# Minibinder interface with a Roseobacteraceae flavodoxin family protein

Target sequence: MSKDTPEICIAFYSRSGHSRRLAAKLAEELNADKVEITAPKYSNRILGYIRAGFDSLRQKGALGSQTFGALTKYRHVILVGPVWTSYPAVPLRALMRQGDALPQVVSIFLTSGAHSPPEKAFAAGVSDLGRRFVATGALPNSAEGTAQENRTISSFLSELQEPGGLISRN

Starting binder: DDERAEELFERFLAYAERAVAARDAGEPPPPLPPGITADDFLAFLERYLDFPDIDPDGVFDLRRFYSWFRSYVLQ

Modelled complex:
């Protein structure tokens, strides 16, 4: 009965496809559902780029008409998306600010195109969400298809399982 | 003032939309609206040239558009 519905959902945003790729890999590893966060205003190669930069630097921007109430059905939501200007992409931040749309257990895995230390982005996510993530991951796009990607994903998956670490250690 | 900044941004973005359409049609840039110079628009675009994380595989599209517009300013 409960095994007919996955416990985990990957809610992802992707402009360039890198985060969509990672979301698919994680969903396969975890037998998770996926939900794509849509944000058409950022899709245009020139106008969307400019809008994304403006919104991200201001740390503002809202979701469109898409609703996410169904995410509360999952025990765990993993947010996947790119880093923009050292923050999580605007659509991901907008979802995190809608805390009632998310279950208590939330994790985040970010992709980046440049040398972007992830700590500032994770801190912004915690601030938006209002609670800490169970697991965090960050993958440079340049690491795709390399051993580094495998290690980064394995470390993230290990963190997802560590709430049970108290069960096994004491 | 965030409302003022949004209004200015929307004016530049609206012009950018028209300019992109002109480039795609093989036309020269359209006339700039009153109160916006070609140098103002170049400065606007320059603020966004260095966000490779937003478009990691296509960062040169904005640079190509910028270069196209600048070539008409230099004529």
């Amino acid at each position: 009965m409960s095994k007919d519905t996955p416990e985990i959902c990957i809610a992802f945003y992707s402009r360039s496809g890198h985060s969509r790729r990672l979301a698919a890999k994680l969903a396969e590893e975890l037998n998770a559902d996926k939900v794509e966060i849509t944000a058409p205003k950022y899709s245009n190669r020139i106008l969307g780029y400019i809008r994304a930069g403006f919104d991200s630097l201001r740390q503002k921007g809202a979701l469109g008409s898409q609703t996410f109430g169904a995410l509360t059905k999952y025990r765990h939501v993993i947010l996947v998306g790119p880093v923009w200007t050292s923050y999580p992409a605007v659509p991901l931040r907008a979802l995190m600010r809608q805390g009632d749309a998310l279950p208590q257990v939330v994790s985040i895995f970010l992709t980046s195109g440049a040398h972007s230390p992830p700590e500032k982005a994770f801190a912004a996510g915690v601030s938006d969400l209002g609670r800490r993530f169970v697991a965090t991951g960050a993958l440079p796009n340049s690491a795709e298809g390399t051993a580094q990607e495998n290690r980064t994903i394995s470390s993230f998956l290990s963190e997802l399982q560590e709430p049970g670490g108290l069960i096994s250690r004491n | 003032d965030d409302e003022r900044a949004e209004e200015l941004f929307e004016r530049f973005l609206a012009y950018a939309e028209r300019a992109v359409a002109a480039r795609d049609a093989g036309e020269p840039p359209p006339p700039l609206p009153p109160g916006i110079t070609a140098d103002d628009f170049l400065a606007f675009l320059e603020r966004y040239l260095d966000f490779p994380d937003i478009d990691p595989d296509g960062v040169f599209d904005l640079r190509r558009f910028y270069s196209w517009f600048r070539s008409y300013v230099l004529q």

All structures and binding outcomes here are computed predictions, and none has been measured experimentally.

## Helix 1 and the loop

The first variant is L13F+D53E+I54E+L62K. In the starting binder, the initial reference, L13 rests on target L47 and I50, and L62 on target Y49 and I50. In the loop, D53 hydrogen-bonds to the backbone of target G113 and A114, while I54 lies against target R15, Y49, A52 and W84. The modelled interface deteriorates sharply. F13 trades target I50 for R51, E53 finds no stable partner, E54 moves to target G113, and K62 only grazes target Y49. Placing charges on largely nonpolar surface is a likely cost.

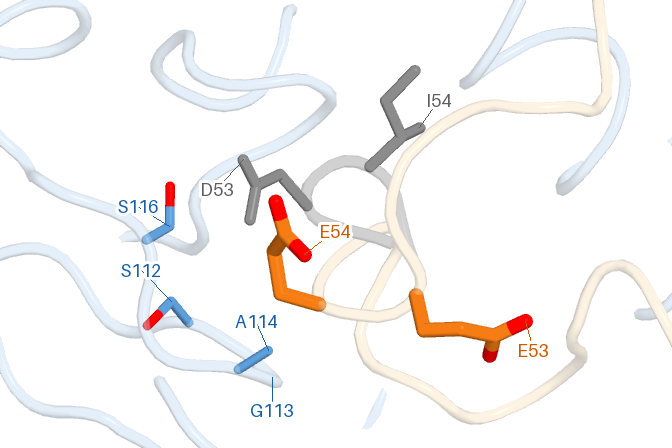
I54E and D53E near target G113 and A114, with the old binder laid onto the new pose; old side chains are gray, new ones orange and target residues blue. These views use one predicted model apiece and draw its polar contacts as dashes; the text goes by what most predictions agree on, which may be fewer bonds.

F9I+L13A+F44Y+D61F alters three binder residues that meet target I50, with F9 also covering target R51 and F54. It also removes the salt bridge from D61 to target R45. Predicted binding is greatly reduced. The binder cannot be placed reliably, so its contacts are unknown, but smaller side chains at 9 and 13 may leave target I50 poorly covered.

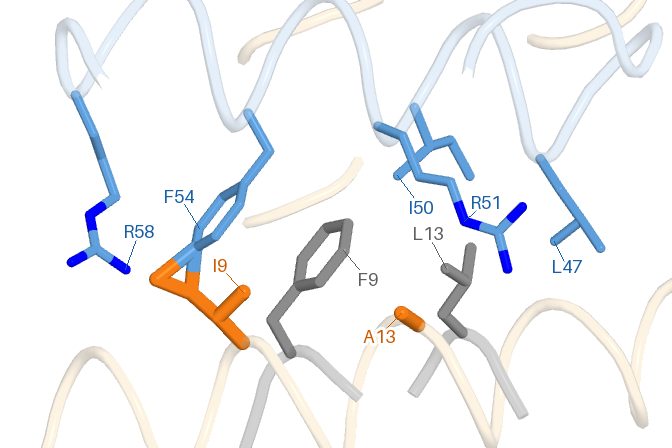
F9I and L13A beside target L47, I50, R51 and F54.

In E6D+L49A+F51I+I54L, the outgoing E6 pairs with target R51 and R58, and L49 brushes target Y49. F51 lies on target Y49, L57 and T85, and I54 on the patch around target W84. Predicted binding is essentially unchanged, and the reference stays. D6 retains the bridge to target R58, A49 and I51 contribute little contact, and L54 still meets target Y49 and W84. Preserving charge at 6 and aliphatic bulk at 54 may be enough.

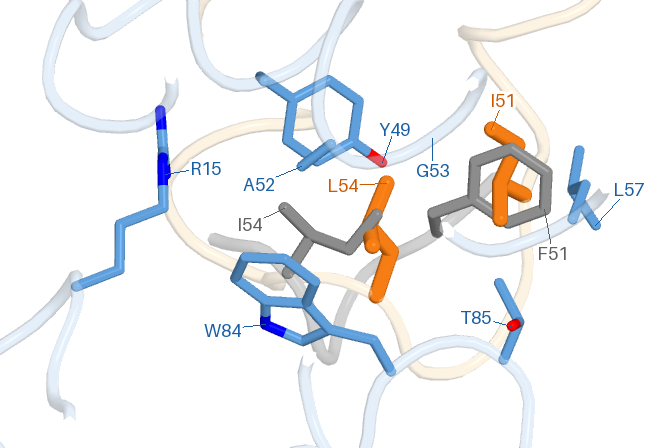
I54L and F51I with target Y49, L57, W84 and T85.

D2W+L13W+A16I enlarges three helix 1 residues: D2, paired with target K60; L13, on target L47 and I50; and A16, just reaching target L47. The result is a much poorer modelled interface. W2 exchanges its salt bridge for packing on target F54, L57 and R58, and I16 settles on target L47. W13, like F13 earlier, meets target R51 instead of I50, suggesting that a ring fits poorly here.

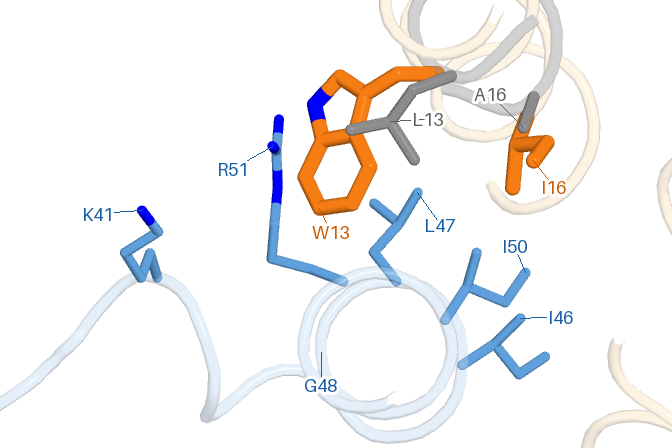
L13W and A16I beside target L47, I50 and R51.

A5W+E6V+E10Q+I54W replaces A5, which skims target F54, the two glutamates that pair with target R51, and I54 beside target Y49 and W84. Predicted binding falls steeply, and no trustworthy pose emerges. Lost charge pairing and crowding by tryptophan are both plausible causes.

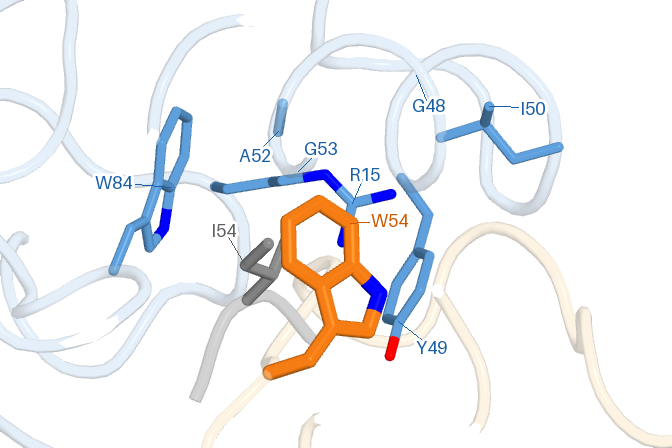
I54W near target Y49, A52 and W84, with the variant laid onto the earlier design's pose.

## Around target I50 and F54

A5E+Y48F+D57E+D61A spans all three binder helices. A5 has only slight contact with target F54, and Y48 lies over target I50, G53 and F54. D57 hydrogen-bonds to target H18, and D61 pairs with target R45. The modelled interface improves, and this variant becomes the reference.

E5 now packs on target F54 and forms a salt bridge with R58. F48 keeps the tyrosine's contacts, including a backbone hydrogen bond to target Y49, so the hydroxyl appears dispensable. E57 leaves target H18, and A61 gives up its salt bridge but rests on target R45 and I46. An extra acid beside the arginine and a less polar ring may both help, though neither is tested alone.

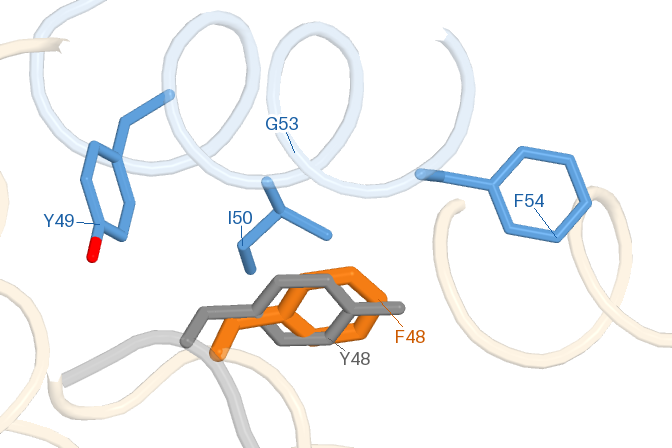
Y48F against target Y49, I50, G53 and F54.

L13F+A16K+E17K+F48V changes three helix 1 residues facing target L47, along with the ring that covers target I50, G53 and F54. Predicted binding is heavily reduced, with no dependable placement of the binder. Valine is probably too small to replace the ring, and the lysines add positive charge against a target face that already carries several arginines.

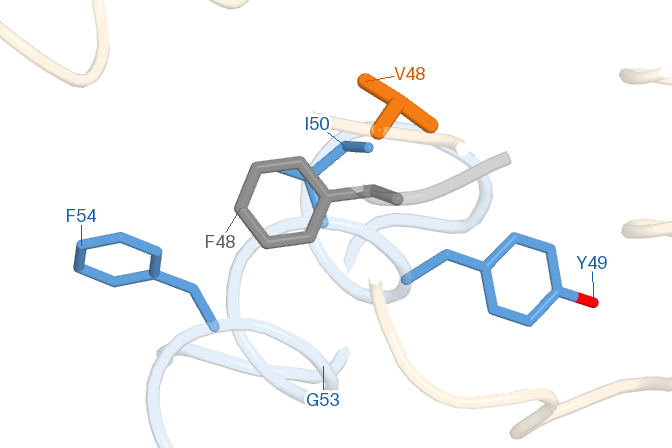
F48V beside target Y49, I50, G53 and F54.

E5K+F48Y+L49M reverses the charge paired with target R58, restores the hydroxyl on the ring over target I50 and F54, and replaces a leucine that grazes target Y49. The modelled interface deteriorates badly. Neither K5 nor M49 holds a contact, Y48 shifts toward target Y49 and T85, and binder D2 loses target K60. Tyrosine sat over target I50 in the starting design, so repulsion between K5 and target R58 may contribute to the shift.

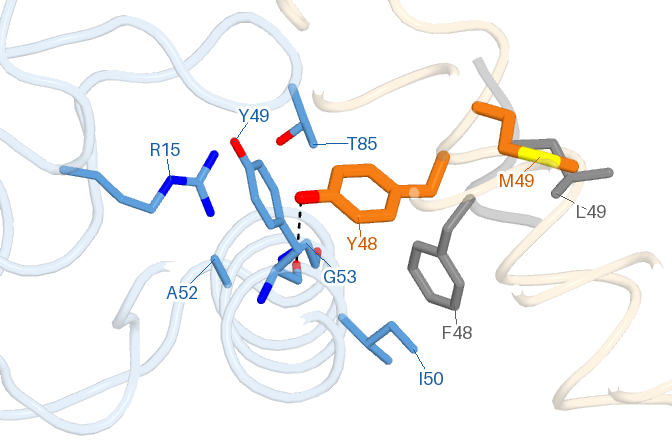
F48Y and L49M near target Y49, G53 and T85, with the old binder laid onto the new pose.

With E5M+A16E+E17I, the residues replaced are E5, on target F54 and R58, and A16 and E17, both beside target L47. A large drop in predicted binding follows. M5 keeps the packing but cannot form the salt bridge, E16 meets target I46, and I17 stays on target L47. Binder L13 and V20 lose target I50 and I46 respectively, which suggests that helix 1 is seated less well.

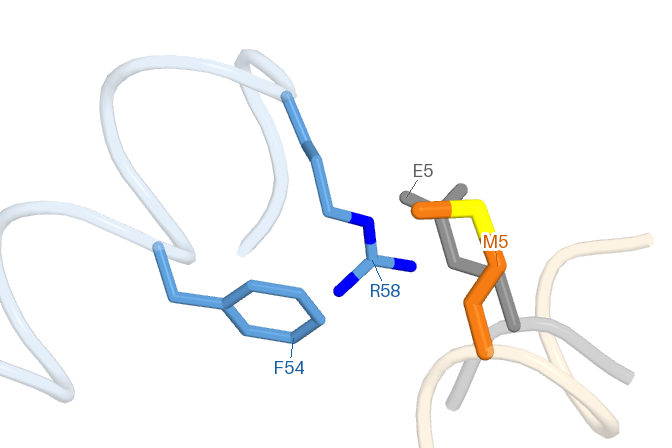
E5M next to target F54 and R58.

## Helix 3 and the Y49–W84 patch

V59A+F60R+S67D is confined to helix 3, where V59 touches target Y49 and the other two residues have no lasting target contact. The modelled interface is about as good as before, and the substitutions are not retained. A59 still reaches target Y49, while R60 and D67 remain uninvolved, which probably explains why their charges are tolerated.

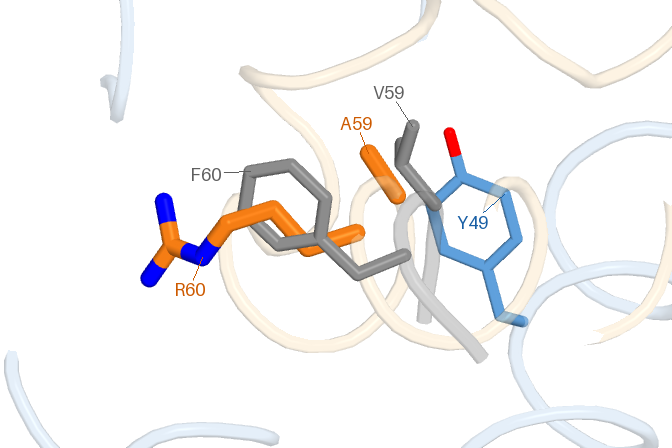
V59A and F60R with target Y49.

D2S+R23W+I54A replaces the partner of target K60, an arginine at the edge of target I46, and the isoleucine on target Y49, A52 and W84. Predicted binding is reduced. S2 makes only glancing contacts, and W23 packs on target I46. A54 leaves its patch and forms backbone hydrogen bonds with target S16 and N141. These gains apparently do not offset the lost nonpolar packing and salt bridge.

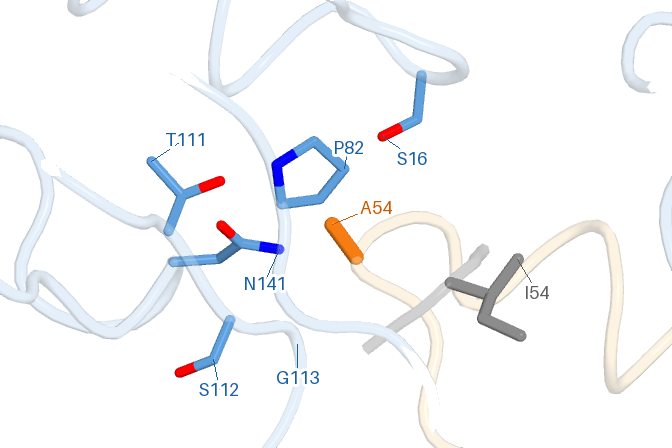
I54A near target S16 and N141, with the old binder laid onto the new pose.

Next is E5Y+F51Y+I54L. In the reference, E5 meets target F54 and R58, F51 meets target Y49, L57 and T85, and I54 meets target Y49, A52 and W84. The modelled interface deteriorates. Y5 keeps only target F54, Y51 stops packing on target Y49, and L54 preserves the isoleucine's contacts. Since L54 was tolerated earlier, the tyrosines are the likelier cause.

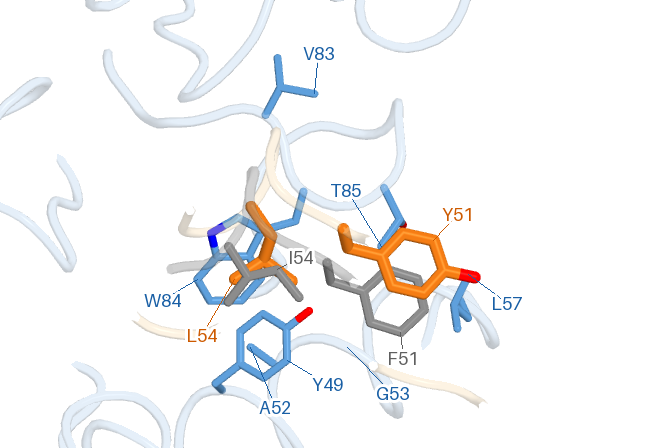
I54L and F51Y among target Y49, A52, L57, W84 and T85.

E5D+F48N+A61D+R70Q shortens the acid at target R58 and replaces the ring over target I50, G53 and F54. It also changes A61, on target R45 and I46, and the noncontacting R70. Predicted binding declines. D61 regains its bridge to target R45 and Q70 stays clear, but D5 scarcely reaches target F54 or R58, and N48 packs only on target I50. Reach at 5 and ring area at 48 seem to matter more than the restored bridge.

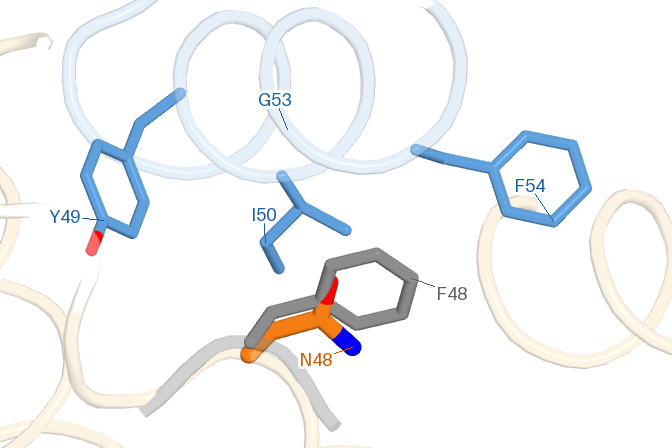
F48N beside target Y49, I50, G53 and F54.

## The loop and its flanking helices

F51L+D53P+P56E reworks the loop and the start of helix 3. F51 lies on target Y49, L57 and T85. D53 touches target W84 and hydrogen-bonds to the backbone of target T85, and P56 has no persistent partner. Predicted binding is improved, making this the new reference.

L51 packs on target G53 and L57, while P53 and E56 only brush the target. Elsewhere, binder I54 gains a backbone hydrogen bond to target Y49 as F48 loses its own, D55 meets target S16, and F65 reaches target I46. The new side chains' contacts do not explain the gain; moving the proline may favor a better-fitting loop shape.

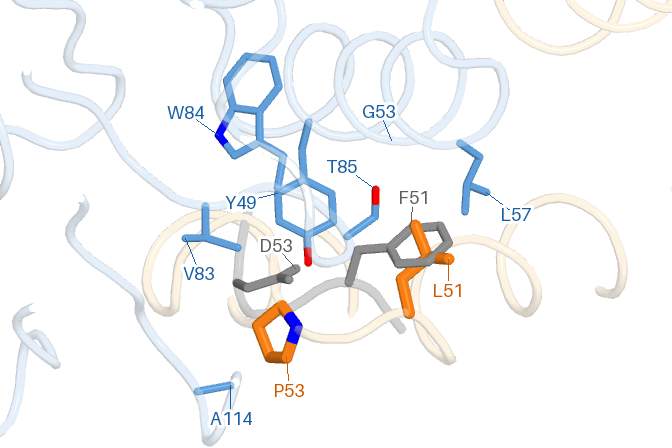
F51L and D53P near target Y49, G53, L57, W84 and T85.

E5D+L45Y+D55E+L62I changes E5, now packed on target F54 without a salt bridge, and L45, at the fringe of target I50. It also alters D55, paired with target R15, and L62, on target Y49 and I50. The modelled interface is far poorer. D5 hardly touches target F54, Y45 packs on target I50, E55 keeps its bridge, and I62 trades target I50 for I46. Binder D2, L13 and V20 all lose contacts, so the added bulk at 45 may displace helix 1.

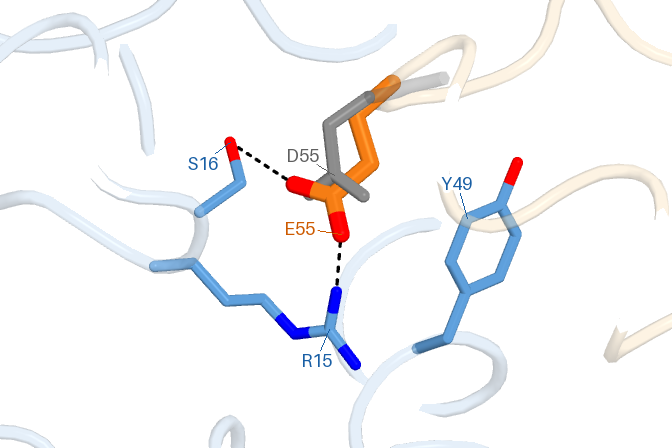
D55E with target R15, S16 and Y49.

E6D+L51P+E57D+V59A involves E6, on target F54 and R58, and L51, on target G53 and L57. E57 hydrogen-bonds to target H18 in this reference, and V59 touches target Y49. Predicted binding holds roughly level, so the reference is kept. D6 still pairs with target R58, P51 loses contact, D57 pairs with target R45, and A59 stays on target Y49. Packing at 51 thus seems optional.

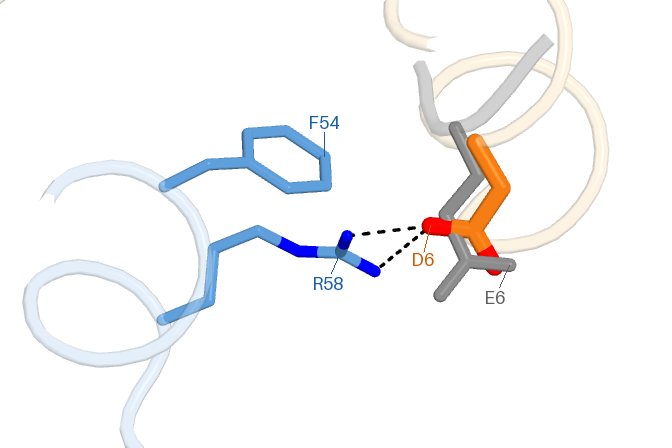
E6D beside target F54 and R58.

L45Y+I54T+E57Y+F65Y replaces L45 near target I50, I54 on target Y49, A52 and W84, E57 at target H18, and F65 on target I46. Predicted binding is sharply reduced, and the pose is too uncertain to interpret. Threonine may be too small and polar for position 54, although Y45 also appeared in an earlier large decline.

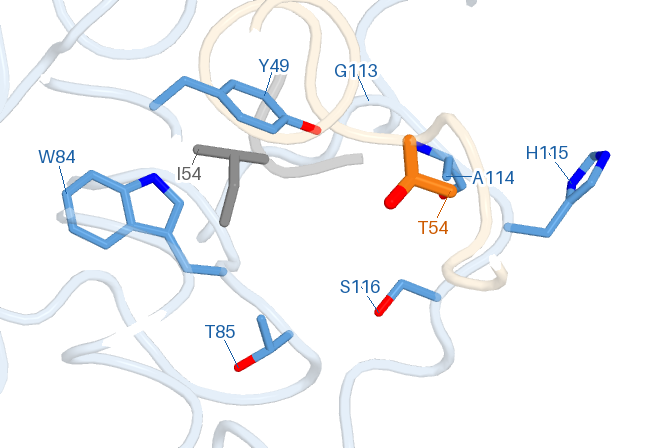
I54T near target Y49, W84 and T85, with the variant laid onto the earlier design's pose.

## What the target favors

The best design carries A5E+Y48F+D57E+D61A and F51L+D53P+P56E. Its interface is confidently modelled, and its predicted binding is far better than that of the starting binder.

Final sequence: DDEREEELFERFLAYAERAVAARDAGEPPPPLPPGITADDFLAFLERFLDLPPIDEEGVFALRRFYSWFRSYVLQ

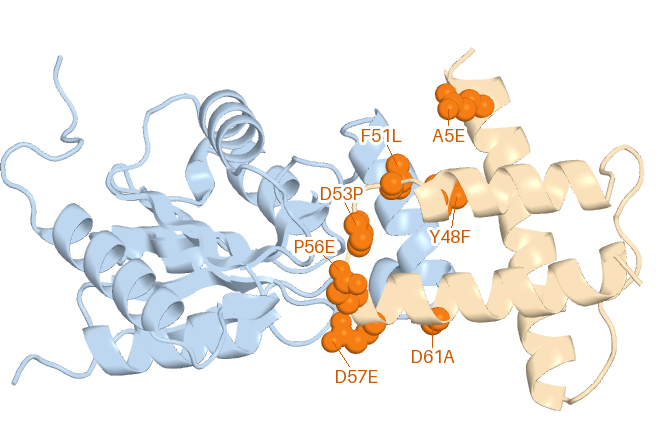
The whole final complex, with the target pale blue, the binder pale orange and the side chains that differ from the start as orange spheres.

The predictions favor a nonpolar core around target I46, L47, Y49, I50 and F54, supplied by binder F9, L13, V20, F44, F48, L62 and F65. They point to leucine at 13, an aromatic ring at 48, and isoleucine or possibly leucine at 54 to cover target Y49, A52 and W84. Around this core they favor acids: binder D2, E6, E10 and D55 pair with target K60, R58, R51 and R15 respectively, and glutamate at 5 lies on target F54. Positions 51 and 59 accept smaller side chains, and 6 and 57 accept either acid.

Because substitutions come in groups, advice on any single position is an inference. The modelled results argue against rings or alanine at 13, small side chains at 48, tyrosine at 45, polar, tiny or very bulky residues at 54, and lysines on the contact face of helix 1.